Mutational analysis of a minibinder against a Kutzneria acyl-CoA dehydrogenase-like protein

The target is an acyl-CoA dehydrogenase-like protein from Kutzneria, possibly a single domain of it. Its binding site combines helices with neighboring strands and loops, and the binder is a 66-residue miniprotein that presents two helices joined by a loop.

Target sequence: MRHTIAECERAGHEHGLSVGLAMALAGAETAQAPGRVAAWPTSGIPSGATVVREERGVSFVRTEAGPADPEIAARLAAVRLGLTRRLAERVVEHLSARKVGGEPTIGKQLVQGALADAHVATEAARRTLTVAGDCPEAVADVHHCLTTVDWELAKLLGASGFVSVDSSGTGAMFEVHLSRLTAHCWIGAA

Starting binder sequence: MKSEKILKDIEKFIINMSKKIKDLSEEPELRELALEDFFKMLKIMIKNFIKEVKEEIKEEKKKKKN

Backbone model:
């Protein structure tokens, strides 16, 4: 069944990229992708697919070249919005525990400003998807905005945002990279 | 200390991410995107490393004064 924007955002926020991706692809045309590579939840890859890369429960597989599906693009933007909210929560948690000069880092005006900017951008993105989710240009703008916000949030994590790209590590910067790569596969520009 | 761990994380990141980019040789558009993100991530890591070295130098100077 096809899932709503709100359901896809919730899945990304609560369950992550792989689950959100499965919801974004459900009931959509998935036989083709613009760059001849499609991103799938690893548990749901097509039978007989040639896997070129697998990371964090997402498999990148060879597929037929074809036009981007606007519904997948919008649903993936919602998934990414959920992931951005989750990243912001990690930033708040990290900075609330970190102290510089005896004060929690989250209390600094510049940090609070950056978090407020990210909140405004994510609320604007949600509104855009709600009222203009059928407009490919508006959805592409949301994807670009979320990429920008994600990198700004990842910067705030300092060393804790750095991660081995090994299977044993989880890193915010690699998660941003993976979400961007996933979106690019299905929409051709993220 | 802390900067040394960050440097080791950067070395590991370079090795692992370079391999992932190399493995995308037959998907040039995806490889180009991965390369863009590689440099962005590396820049963030290097800036953080530099900040930590500066803090460690400051702390060494304080300890010598005391």
């Amino acid at each position: 069944m096809r899932h709503t924007i709100a359901e896809c955002e919730r899945a990304g926020h609560e369950h992550g990229l792989s689950v959100g991706l499965a919801m974004a692809l459900a009931g959509a045309e998935t036989a083709q992708a613009p760059g001849r590579v499609a991103a799938w939840p690893t548990s749901g890859i097509p039978s007989g697919a040639t896997v070129v890369r697998e990371e964090r429960g997402v498999s990148f597989v060879r597929t037929e070249a074809g036009p981007a599906d606007p519904e997948i693009a919008a649903r993936l933007a919602a998934v990414r919005l959920g992931l951005t909210r989750r990243l912001a929560e990690r930033v708040v948690e990290h900075l609330s525990a970190r102290k510089v000069g005896g004060e929690p880092t989250i209390g600094k005006q510049l940090v609070q400003g950056a978090l407020a900017d990210a909140h405004v951008a994510t609320e604007a993105a949600r509104r855009t998807l709600t009222v203009a989710g059928d407009c490919p240009e508006a959805v592409a703008d949301v994807h670009h905005c979320l990429t920008t916000v994600d990198w700004e949030l990842a910067k705030l994590l300092g060393a804790s945002g750095f991660v081995s790209v090994d299977s044993s590590g989880t890193g915010a910067m690699f998660e941003v990279h993976l979400s961007r790569l996933t979106a690019h596969c299905w929409i051709g520009a993220a | 200390m802390k900067s040394e761990k960050i440097l080791k994380d950067i070395e590991k990141f370079i090795i692992n991410m370079s391999k992932k980019i190399k493995d995308l040789s037959e998907e040039p558009e995806l490889r180009e995107l991965a390369l863009e993100d590689f440099f962005k991530m590396l820049k963030i890591m290097i800036k953080n490393f530099i900040k930590e070295v500066k803090e460690e130098i400051k702390e060494e100077k304080k300890k010598k004064k005391n």

Every structure is a model of binder and target together, so all outcomes are predicted rather than measured. Each candidate is compared with the parent sequence, the most favorable design up to that point. Mutations are always in the binder, and the partners they contact belong to the target.

(1) The first candidate combines E27F and N48D. Glu27, in the binder's loop, lies against Val37 and Val52 and forms a salt bridge with Arg62, while Asn48, in helix 2, meets Gly158 and Phe162. Predicted binding is essentially unchanged, and the parent stays. Phe27 covers the same partners without the charge pairing, and Asp48 leaves Phe162 to hydrogen-bond with the Ala159 backbone. Gains and losses may cancel.

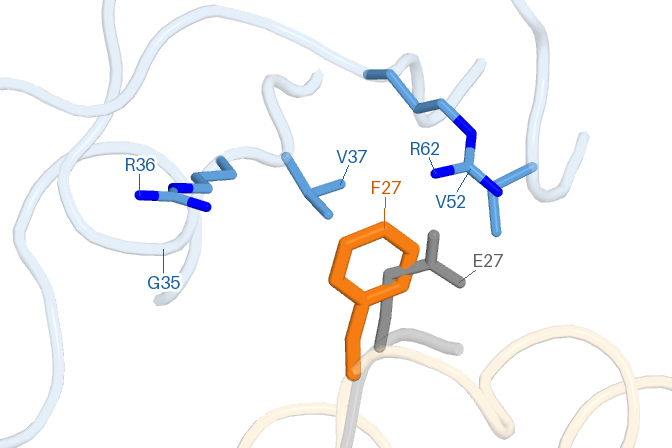
E27F near target Val37, Val52 and Arg62, with the old side chain gray, the new one orange and target residues blue. The close-ups each come from a single predicted structure, whose polar contacts are dashed; some don't hold up in repeat predictions, and the text doesn't count them.

(2) K2R alters a helix 1 lysine near the like-charged Arg98, and L30E replaces a helix 2 leucine resting on Val37, Leu181 and Cys185. Predicted binding is far weaker, and both are discarded. The model cannot place this binder reliably. Burying a carboxylate in a hydrophobic patch is a likelier cause than exchanging one positive residue for another.

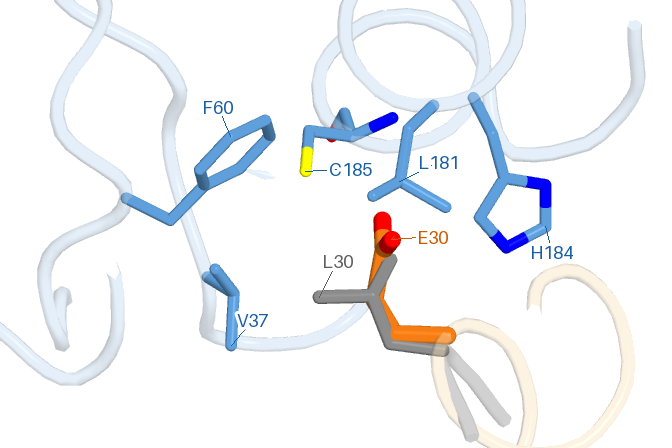
L30E, overlaid on the parent's pose, beside target Val37, Leu181 and Cys185.

(3) L30T changes the same leucine, and N48K replaces the asparagine beside Gly158 and Phe162. The pair is predicted to destabilize the complex severely and is dropped. Thr30 only grazes Val37, Leu181 and His184, and Lys48 retains just Phe162. Threonine is probably too short and polar for this patch, although the lysine may contribute.

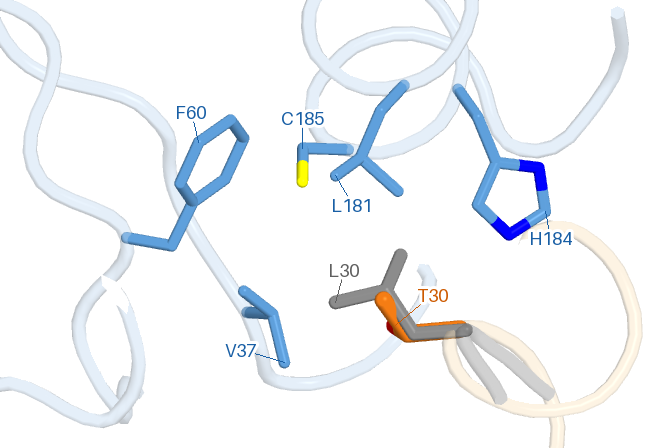
L30T with target Val37, Leu181, His184 and Cys185.

(4) The next mutations are K20E and K43G. Lys20, in helix 1, touches Val165 and pairs with Glu55 but sits close to the positive Arg53. Lys43, in helix 2, has no lasting partner. Computed binding goes up, and this candidate becomes the parent. Glu20 lies against Arg53 and hydrogen-bonds to His177, the binder's Asp23 gains a salt bridge with Arg53, and Gly43 stays off the interface. Relief of charge repulsion plausibly helps, though neither mutation is tested alone.

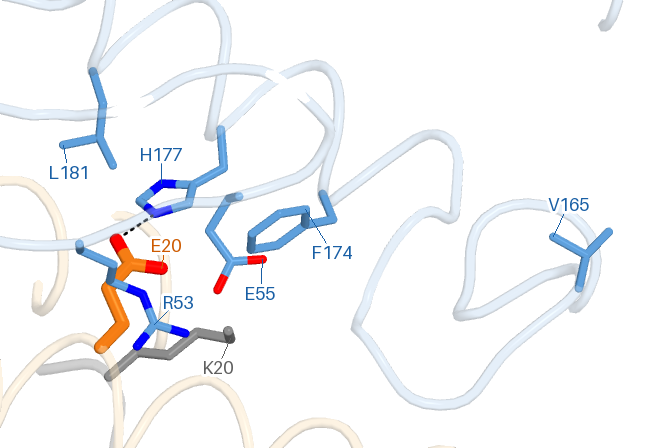
K20E among target Arg53, Glu55 and His177.

(5) E20A removes the glutamate bonded to His177. D37A removes a helix 2 aspartate that contacts Trp151, hydrogen-bonds to His177 and pairs with Arg180. Computed binding falls sharply, so the parent is retained. Ala20 still reaches Arg53, but Ala37 hardly meets His177. The loss of both hydrogen bonds and the salt bridge suggests that this polar network matters, without separating the two positions.

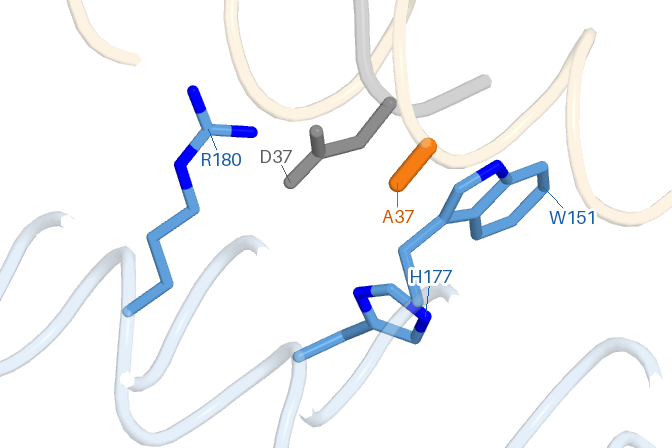
D37A facing target Trp151, His177 and Arg180.

(6) E27F, which replaces the glutamate contacting Val37 and Arg62, now accompanies M45L, at a helix 2 methionine touching Phe162 and Met173. The prediction is level with the parent, and neither is kept. Phe27 adds Val52 but forfeits the salt bridge, while Leu45 loses Met173, so the changes may offset each other.

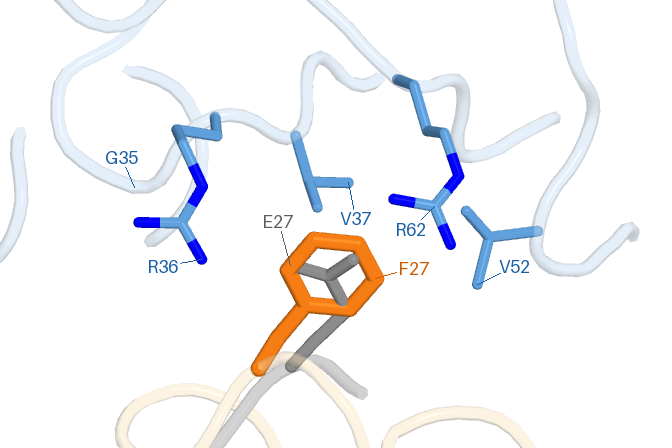
E27F alongside target Val37, Val52 and Arg62.

(7) D23F replaces the helix 1 aspartate paired with Arg53, and A34V enlarges a helix 2 alanine that skims His177. Predicted binding is much weaker, and the candidate is set aside. Phe23 lies on Val52 and Arg53, and Val34 presses against His177, which loses its contacts with the binder's Met17 and its hydrogen bond to Glu20. Crowding around the histidine, the lost Asp23 salt bridge, or both could be responsible.

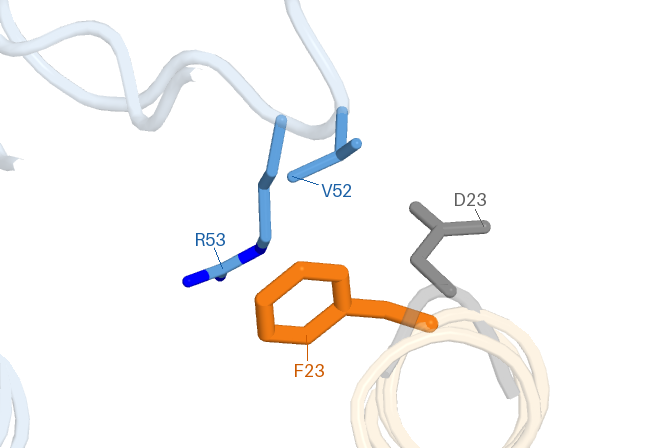
D23F next to target Val52 and Arg53.

(8) I44L and N48Q both fall in helix 2, where Ile44 meets Lys155 and Met173 and Asn48 meets Gly158 and Phe162. Computed binding holds steady, leaving the parent in place. Leu44 keeps the same partners, and Gln48 additionally reaches Ala159. Preserving the character of each side chain seems sufficient here.

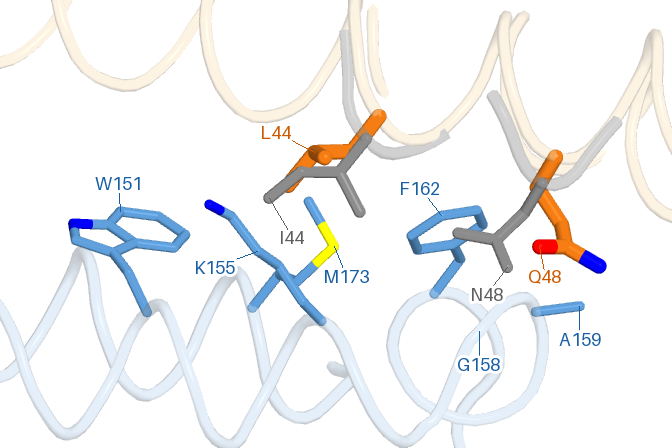
I44L and N48Q near target Lys155, Gly158, Ala159, Phe162 and Met173.

(9) N16S shortens a helix 1 asparagine that brushes Arg53, Glu55 and Phe174, while E20Y replaces the glutamate contacting Arg53 and His177. Predicted stability is about the same, and neither is adopted. Ser16 touches Val165. Tyr20 preserves the His177 hydrogen bond and extends to Glu55 and Phe174, suggesting that position 20 can work without a negative charge.

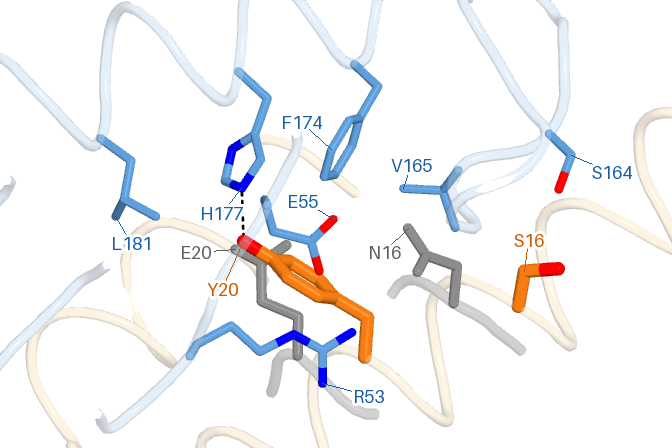
E20Y and N16S with target Arg53, Glu55, Val165, Phe174 and His177.

(10) L24F enlarges a helix 1 leucine that scarcely reaches Val52, and E27F again replaces the glutamate at Val37 and Arg62. Together they are predicted to stabilize the complex, and both enter the parent sequence. Phe24 nestles among Val52, Arg53, Phe60 and Leu181, while Phe27 covers Arg36, Val37, Val52 and Arg62. The binder's Glu20 also gains a salt bridge with Arg53. The rings appear to fill a largely hydrophobic space between strands and helix. Since earlier E27F candidates bring no gain, Phe24 probably matters, either alone or with its neighbor.

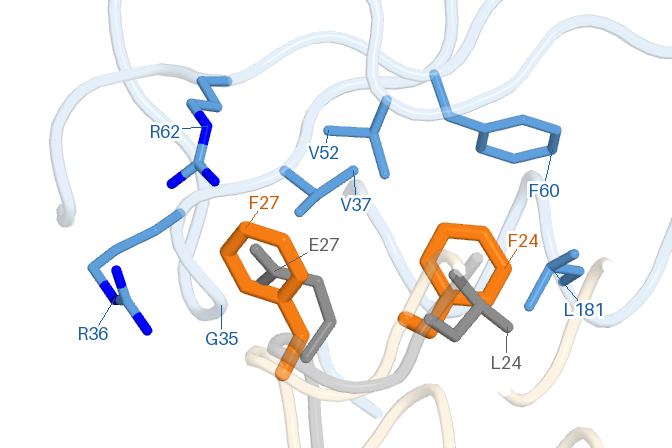
L24F and E27F against target Val37, Val52, Phe60, Arg62 and Leu181.

(11) In the new parent, Asn16 hydrogen-bonds to Arg53, and Glu29, in helix 2, lightly touches His184. Introducing N16D and E29D leaves computed binding much as it is, and the parent stands. Asp16 loses its hydrogen bonding while Asp29 settles against His184, suggesting that both contacts are peripheral.

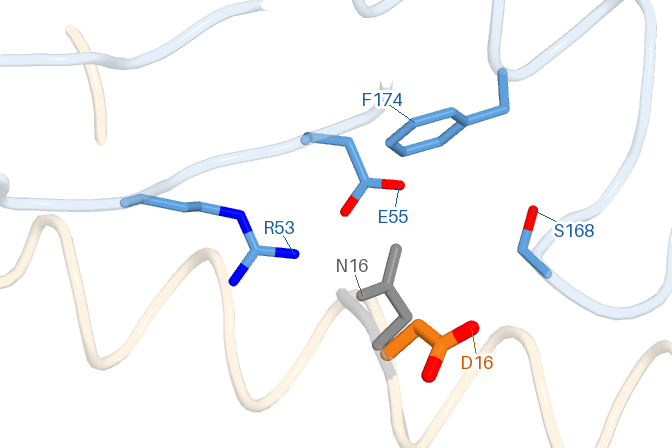
N16D near target Arg53, Glu55 and Phe174.

(12) K5R changes a helix 1 lysine resting on Val163, and E29R reverses the charge beside His184. No clear shift in predicted binding follows, so neither is retained. Arg5 keeps only a faint contact with Val163, and Arg29 hydrogen-bonds to the Gly188 backbone. Such a bond at the rim may offer little advantage over one to water.

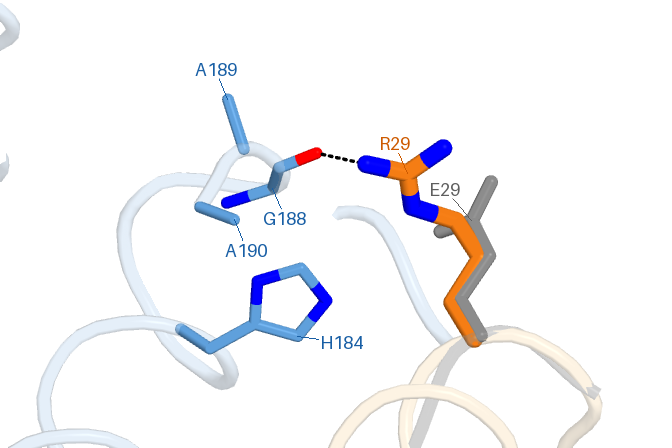
E29R with target His184 and Gly188.

(13) N16A and E29A trim the side chains that bond to Arg53 and brush His184, respectively. Predicted binding matches that of the parent, which is kept. Both alanines make only marginal contact, supporting the inference that neither original side chain is essential.

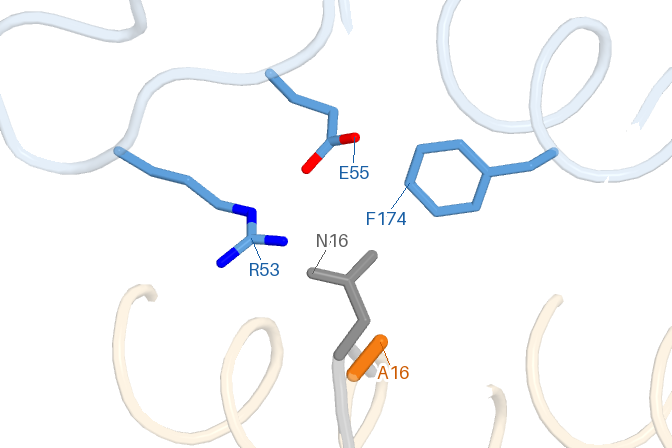
N16A beside target Arg53, Glu55 and Phe174.

(14) L30Y and L33Y replace two helix 2 leucines. Leu30 contacts Val37, His184 and Cys185, and Leu33 contacts Arg180, Leu181 and His184. Computed binding goes down, and the leucines stay. Tyr30 additionally reaches Gly35, but Tyr33 loses Leu181, and the binder's Asp37 fits less closely against Arg180. The larger, more polar rings may suit this surface less well.

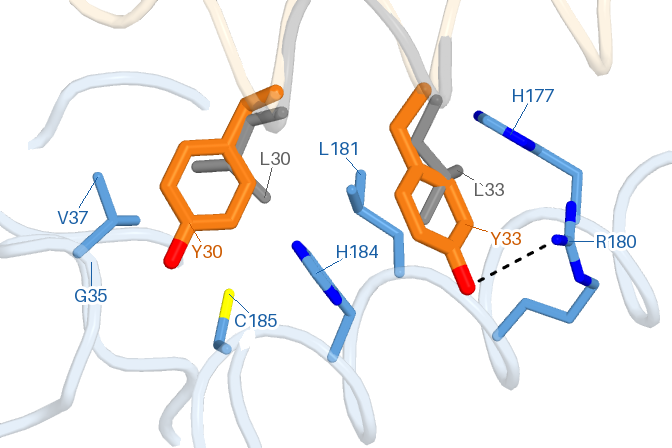
L30Y and L33Y around target Val37, Arg180, Leu181, His184 and Cys185.

(15) D9N alters a helix 1 aspartate hydrogen-bonded to the Ser164 backbone, and N16S replaces the asparagine bonded to Arg53. The predicted effect is negligible, and the parent carries on. Asn9 merely skims Val163, as Ser16 does Arg53, so these hydrogen bonds appear dispensable.

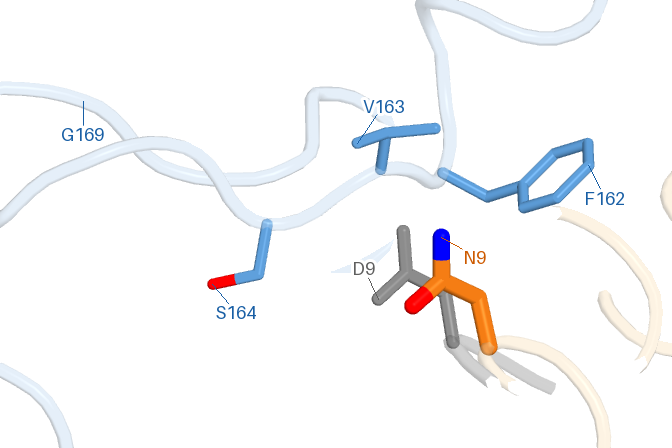
D9N near target Phe162, Val163 and Ser164.

(16) K19P places proline in helix 1, where Lys19 grazes Arg53, and I44F enlarges the isoleucine lying on Lys155 and Met173. This combination is predicted to destabilize the complex greatly and is not kept. Pro19 remains marginal, while Phe44 trades Met173 for Gly158 and Phe162. The binder also loses the Asn16 bond to Arg53 and the Asp37 contact with Trp151. Proline may distort the helix, or the ring may disturb the fit.

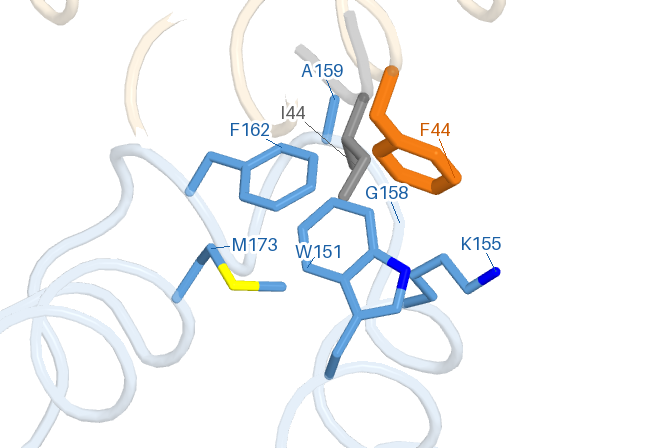
I44F among target Lys155, Gly158, Phe162 and Met173.

The best design overall is candidate 10, which carries K20E, L24F, E27F and K43G. Its interface is modeled with confidence, and its predicted binding is stronger than that of the starting binder.

Final binder sequence: MKSEKILKDIEKFIINMSKEIKDFSEFPELRELALEDFFKMLGIMIKNFIKEVKEEIKEEKKKKKN

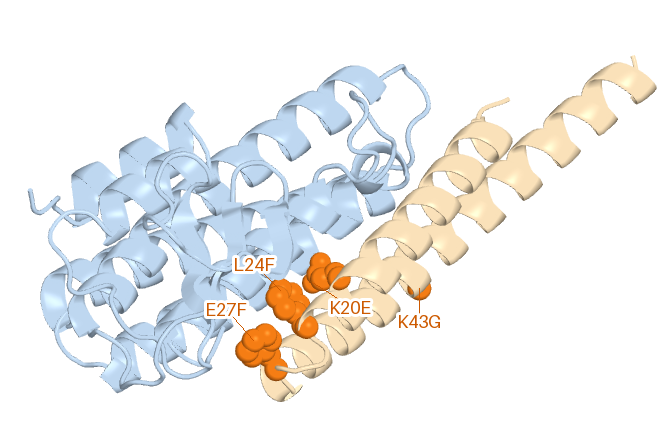
The final complex, with the target pale blue, the binder pale orange and side chains that differ from the start shown as orange spheres.

For this target, the predictions favor a hydrophobic cluster beside a polar network. Phenylalanines at binder positions 24 and 27 together cover target Val37, Val52, Phe60 and Leu181, with leucines preferred at 30 and 33. Target Arg53, His177 and Arg180 are well served by aspartates at 23 and 37 and by glutamate or tyrosine at 20. Medium-sized hydrophobic residues at 41, 44 and 45 line the surface around target Trp151, Phe162 and Met173, whereas binder positions 5, 9, 16 and 29 tolerate variation.

Because the mutations come in pairs, the cautions are inferences. The predictions argue against charged or small polar residues at 30, tyrosines at 30 and 33, lysine at 20, and removal of the acids at 23 and 37. Extra bulk at 34 or 44 and proline within helix 1 are also suspect.